# A Nanobody Against a LytTR Family Regulator

The starting design is a nanobody that lays its CDR3 loop along a strand of the target and rests several side chains against a neighboring helix. The target is a LytTR family transcriptional regulator from Alcanivoracaceae, possibly a single domain of it.

Target sequence: MPSLTVRQDGPLTLVELPDGIDVDPAVQWRIYRQRLALFHMHGERRQHVIYRGNIGSLDMRAARFACGNDFARITAHKVIVLESALNRTFAHMMLTLNKPAFTVSTALSLEQARTRLLSELPPDAGNSPLAASVKGR

Starting nanobody: EVQLVESGGGLVQPGGSLTLSCAASGSIIFIYRMAWYRQAPGKKRELVAGISLGGSTYYMDSVKGRFTISRDNAKNSVYLQMNSLRAEDTAVYYCAAVIFNAGTMRVYWGQGTLVTVSS

Predicted starting complex, target first:
């Protein structure tokens, strides 16, 4: 099967979903664990993340988890790339029924999503690598 | 099990009209959205028209003013009235529905109905 991938793309996180994937709680846990690993690997800054891919179904428990506290702790801004009207339907329903504690928006293309998220990054993110250990435990 | 069955395709002359119908049956809780897609040989499938539960509609630019989508919620059916048909409208037309059932939203597809516009 085509793979679900979660990777660092420069300062951004990119989640690519295989075409037609059924998004259930197990799939969301796979995404969460991989995003959490990248979060810890890259300075424990809340992620600016792009999701792309057409999904085939969305379980409402998976949708609720995606908008819940676990993801909120690691997410600054999530952009969903609208590759079809069907993705728009799923995104609209997820956001209407759940209200995440982080910013979610949509984009028409990967390039638009990248441009938006890169414009939000602090210009000098590397000057305080030590400060990350002061706040967290 | 949900099934979508299209009907109404056929051969028509340019400038003619056809009405496509699609009925959804089975264990259905909510039909959130119904839509018509089409696929011509060698081309990607494209969204033609869509209609939400609340009645909001969408049309691709090339069919605006010629095609009308409507739905009958009591019959779980969607219709596409196609007027002023052109050769470029020739395609297999597919009914699609986004249905909520048993805690899951899922896309269902019909098998397609052929529309041929030829002179």
């Amino acid at each position: 099967m085509p793979s679900l991938t979660v990777r660092q793309d420069g300062p951004l996180t990119l989640v690519e979903l295989p075409d037609g994937i059924d998004v259930d709680p197990a799939v969301q846990w796979r995404i969460y664990r991989q995003r959490l690993a990248l979060f810890h690997m890259h300075g424990e800054r809340r992620q600016h993340v792009i999701y792309r891919g057409n999904i085939g179904s969305l379980d409402m428990r998976a949708a609720r988890f995606a908008c819940g506290n676990d993801f909120a702790r690691i997410t600054a801004h999530k952009v969903i790339v609208l590759e079809s009207a069907l993705n728009r339907t799923f995104a609209h329903m997820m956001l209407t029924l759940n209200k995440p504690a982080f910013t979610v928006s949509t984009a028409l293309s990967l390039e638009q999503a990248r441009t938006r998220l890169l414009s939000e990054l602090p210009p000098d993110a590397g000057n305080s690598p030590l400060a990350a250990s002061v706040k967290g435990r | 099990e949900v099934q979508l069955v299209e009907s109404g395709g056929g051969l028509v002359q340019p400038g003619g009209s056809l009405t496509l119908s699609c009925a959804a049956s089975g264990s259905i809780i909510f039909i959130y959205r119904m839509a018509w897609y089409r696929q011509a040989p060698g081309k990607k499938r494209e969204l033609v028209a869509g209609i939400s539960l609340g009645g909001s509609t969408y049309y691709m630019d090339s069919v605006k003013g010629r095609f009308t989508i409507s739905r009958d919620n009591a019959k779980n059916s969607v219709y596409l009235q196609m007027n002023s048909l052109r050769a470029e409208d020739t395609a297999v037309y597919y009914c699609a529905a986004v249905i909520f059932n048993a805690g899951t939203m899922r896309v269902y597809w019909g098998q397609g109905t052929l529309v041929t516009v030829s002179s």

All structures and outcomes here are model predictions, so experiments might show something different. Numbering runs sequentially along each chain, not by an antibody scheme.

Binder G103, M105 and V107 form backbone hydrogen bonds with target M60, L58 and G56, respectively, and binder R106 makes a salt bridge with target D22. Binder Y32, L47, V98, M105, V107 and W109 cover the target helix from A85 to M93. Each step is compared with the baseline, the best design so far.

## CDR3 along the target strand

Is the G103K variant predicted to bind at least as well as the baseline? Yes, it roughly matches it, and the baseline keeps glycine. Lysine retains the backbone hydrogen bond to target M60 and adds no contact, which suggests that its flexible side chain stays out of the way.

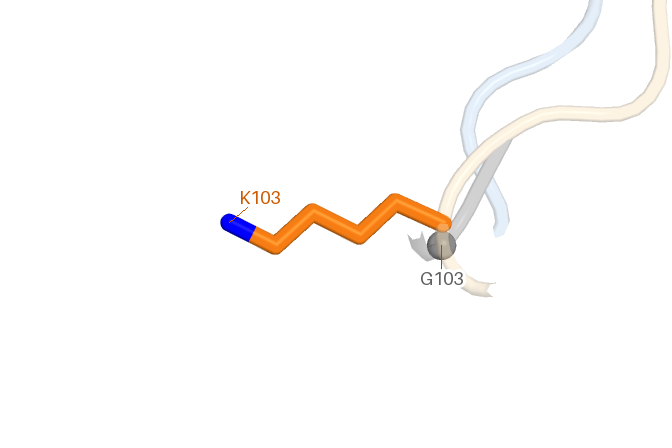
G103K, with the old side chain gray and the new one orange; target residues, blue in close-ups, are too distant to appear here. Here and below, any dashes link polar atoms that lie close in one sampled model; the text goes by what most predictions agree on, which may be fewer bonds.

Does M105A raise, lower or preserve predicted binding? It raises it, and the variant becomes the baseline. Alanine gives up methionine's contact with target M60 but still touches F90 and M93 and keeps the backbone bond to L58. A methyl group may fit more comfortably between strand and helix than a long side chain.

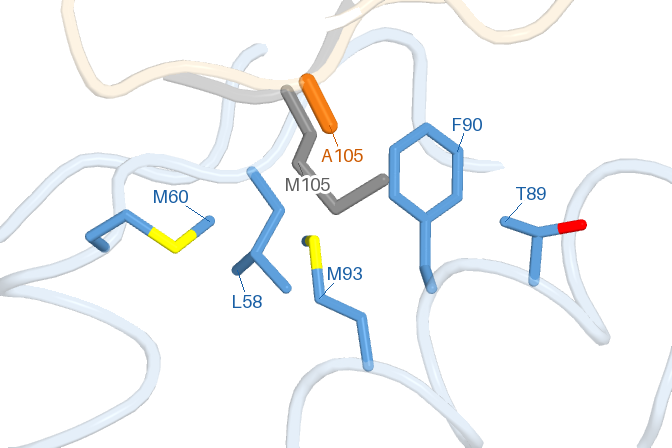
M105A among target L58, M60, T89, F90 and M93.

Would R106W disrupt binding? Yes, predicted binding suffers badly, so arginine stays. Arginine pairs with target D22 and lies against S57, whereas the tryptophan variant cannot be placed reliably. A bulky, neutral ring cannot make that salt bridge, a likely cause of the loss.

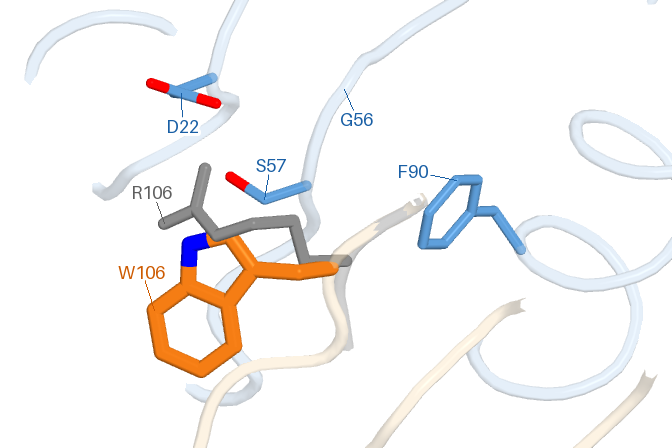
R106W beside target D22, G56, S57 and F90.

Would the nanobody bind better or worse after G103S and A105L together? Worse, by prediction, and neither is kept. The baseline residues bond to the backbone of target M60 and L58, but the variant's position is uncertain. Leucine may crowd the space beside target F90 and M93, although this step cannot separate the two replacements.

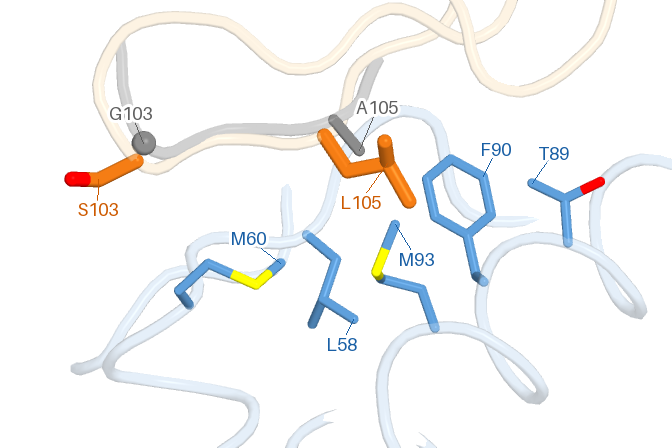
G103S and A105L with target L58, M60, T89, F90 and M93.

How does predicted affinity change with R106H? It falls steeply, and the baseline stands. No dependable binding arrangement emerges. Histidine is shorter than arginine and mostly uncharged at neutral pH, so it probably cannot maintain the pairing with target D22.

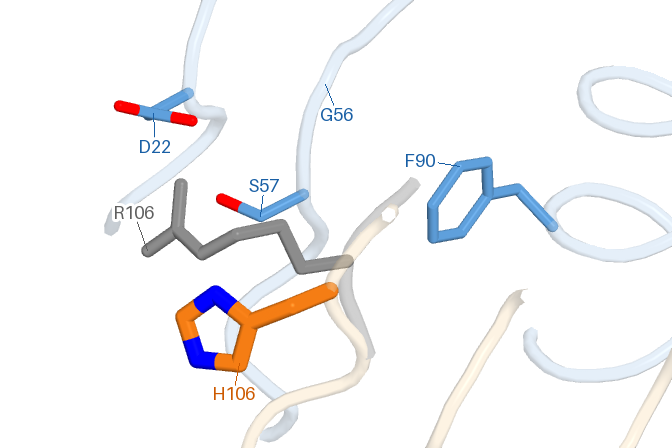
R106H near target D22, G56, S57 and F90.

Does the V107I variant measure up to the baseline? Yes, it is predicted to surpass it, and isoleucine is carried forward. Both residues bond to the backbone of target G56 and press against L86 and F90. With the partners unchanged, the extra carbon may simply fill this hydrophobic patch more fully.

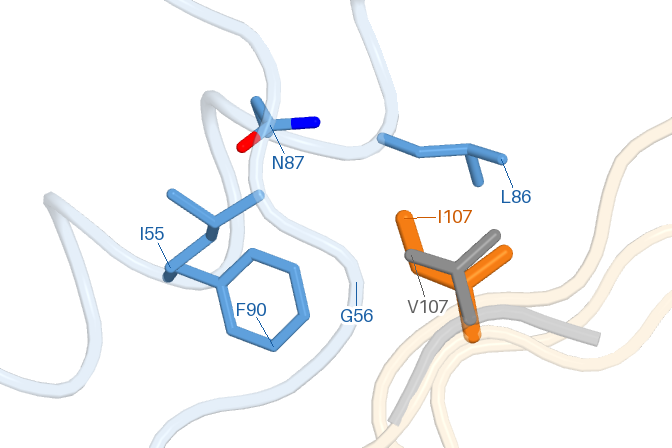
V107I with target I55, G56, L86, N87 and F90.

Is R106L expected to raise, lower or preserve binding? It lowers predicted binding sharply and is set aside. Leucine has no charge to offer target D22, and the variant finds no convincing placement. Together with tryptophan and histidine, it suggests that arginine's charge and reach matter here.

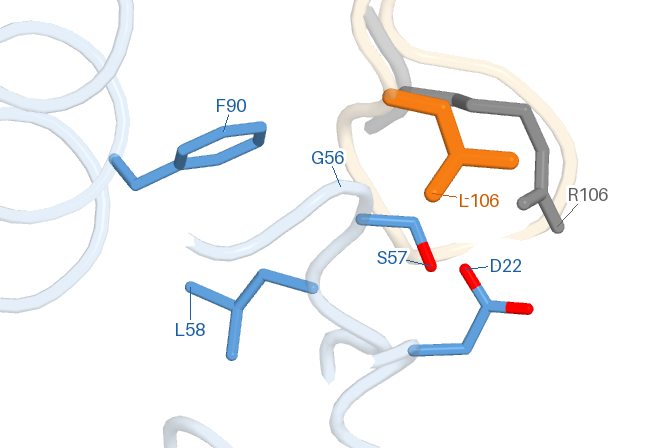
R106L laid onto the earlier design's pose, with target D22, G56, S57, L58 and F90.

## Around target M60 and the helix

Would Y32R with F100N disrupt binding? Yes, severely in the prediction, and both are dropped. In the baseline, binder Y32 rests on target T89 and M93, and binder F100 on target M60. The variant's contacts are uncertain. Charged or polar groups plausibly suit these methionines less well than aromatic rings, but either replacement could be responsible.

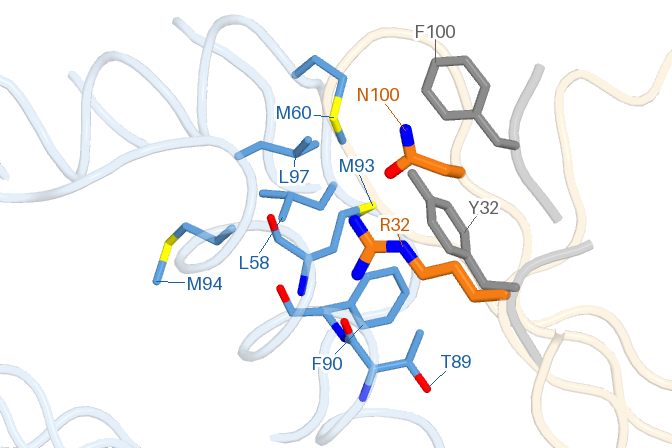
Y32R and F100N overlaid on the earlier design's pose, with target residues including M60, T89 and M93.

Would binding be better or worse after G103Y? Much worse, according to the model, so glycine remains. Glycine bonds to the backbone of target M60, while the tyrosine variant has no trustworthy pose. Since lysine is tolerated, the trouble may be the rigid ring rather than the mere presence of a side chain.

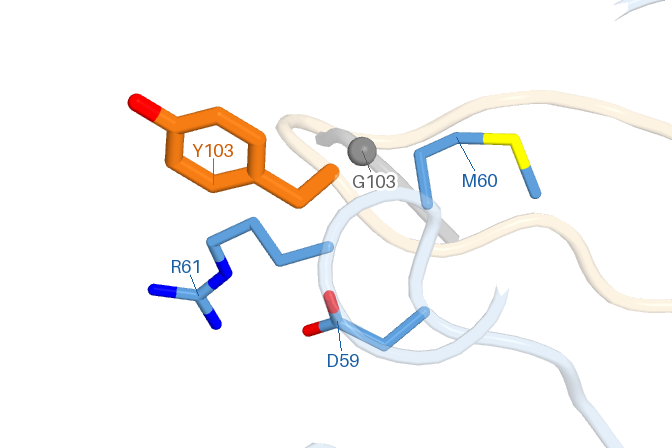
G103Y beside target D59, M60 and R61.

What happens to predicted affinity with V98Y? It drops a long way, and valine is retained. In the baseline, valine nestles against target L86, T89 and F90. Tyrosine is probably too large for that space, though the modelled complex is too uncertain to confirm a clash.

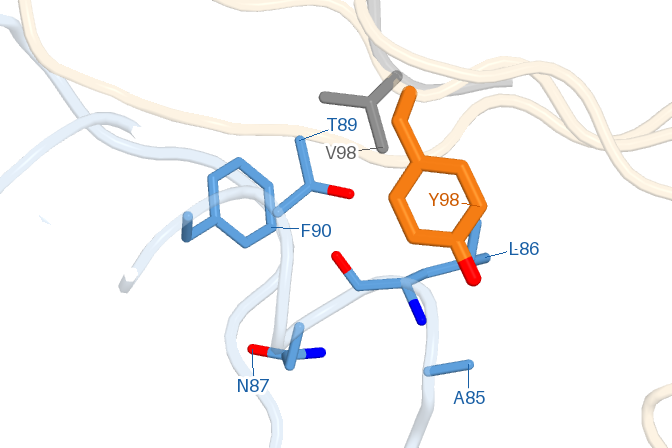
V98Y superimposed on the earlier design's pose, with target A85, L86, N87, T89 and F90.

Is the Y58E variant at least as good as the baseline? Yes, its predicted binding is stronger, and it becomes the baseline. The tyrosine, in the binder's CDR2, has no lasting contact with the target, whereas glutamate forms a salt bridge with target R88. This added charge pair is the likely source of the gain.

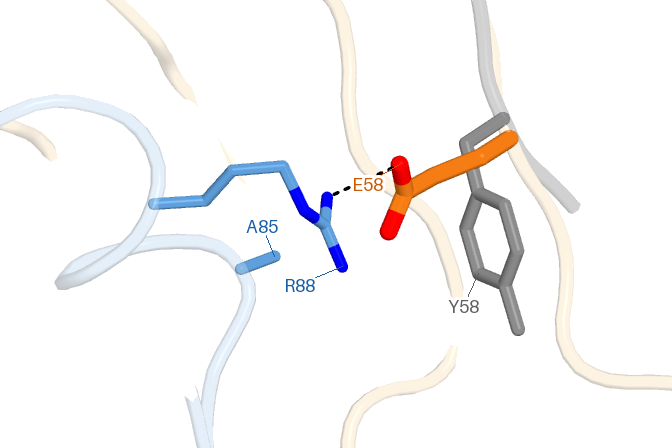
Y58E with target A85 and R88.

Does A105E strengthen, weaken or preserve modelled binding? It weakens it greatly, so alanine stays. The variant cannot be positioned with confidence. Alanine sits against target F90 and M93, and glutamate would presumably bring both bulk and an unpaired charge into that nonpolar space.

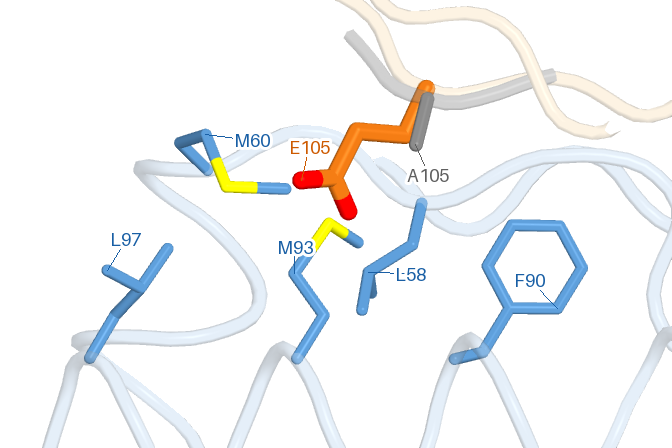
A105E laid onto the earlier design's pose, among target L58, M60, F90, M93 and L97.

Would G103F disrupt binding? Yes, predicted binding is far weaker, and the replacement is not kept. Phenylalanine preserves the backbone bond to target M60 and adds contact with R61. Elsewhere, binder R33 now touches target T89 and binder Y37 touches target A85. However, binder A96 loses target L86, and binder V98 loses both L86 and F90. The ring appears to shift the nanobody at the expense of its hydrophobic packing.

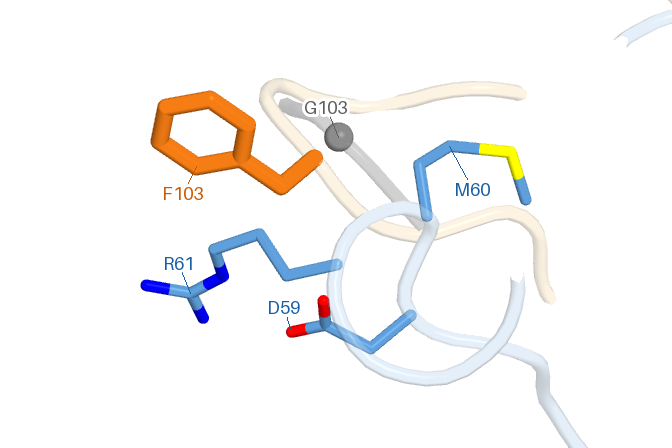
G103F next to target D59, M60 and R61.

## CDR1 and the tip of CDR3

Would the nanobody bind better or worse after F30I and I31V? Better, the model predicts, and both join the baseline. Neither CDR1 position contacts the target consistently, before or after. Nearby binder R33, however, gains hydrogen bonds to target T89 and the backbone of A85. The pair may act indirectly by adjusting the loop, and neither replacement can be credited alone.

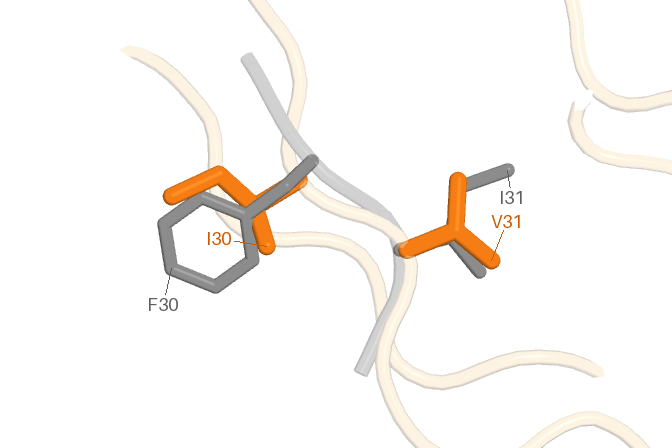
F30I and I31V, with no target residue near enough to be drawn.

How does predicted affinity respond to T104R? It holds about steady, and the baseline keeps threonine. This CDR3 threonine touches target D59. Arginine retains that contact, adds a salt bridge to D59, and both touches and hydrogen-bonds to target S57. The contacts alone do not explain why no gain follows.

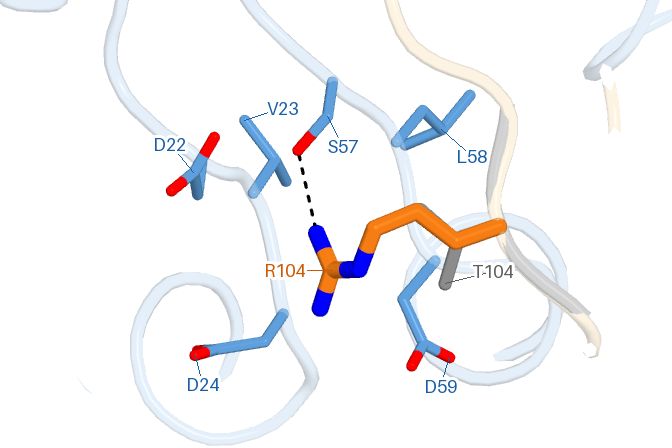
T104R with target D22, V23, D24, S57, L58 and D59.

## The whole interface

The best design carries F30I, I31V, Y58E, M105A and V107I. It is predicted to bind far better than the start, with a confidently modelled interface.

Final nanobody: EVQLVESGGGLVQPGGSLTLSCAASGSIIIVYRMAWYRQAPGKKRELVAGISLGGSTEYMDSVKGRFTISRDNAKNSVYLQMNSLRAEDTAVYYCAAVIFNAGTARIYWGQGTLVTVSS

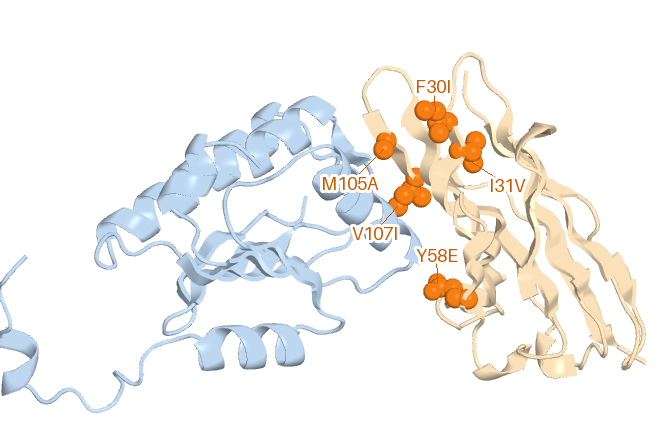
The final complex, with the target pale blue, the binder pale orange and side chains that differ from the start as orange spheres.

The predictions favor a CDR3 whose backbone at positions 103, 105 and 107 pairs with target M60, L58 and G56. Against the helix, they favor nonpolar binder side chains of well-matched size: valine at 98, alanine at 105 and isoleucine at 107. Binder Y32 and F100, tested only together, cover target M93 and M60, while I30 and V31, also tested as a pair, seem to help binder R33 reach the helix.

They also favor two charge pairs, binder R106 with target D22 and binder E58 with target R88, although an added salt bridge from binder position 104 brings no clear benefit. They disfavor neutral substitutes for arginine at binder position 106, aromatic rings at 103, tyrosine at 98, and bulk or negative charge at 105.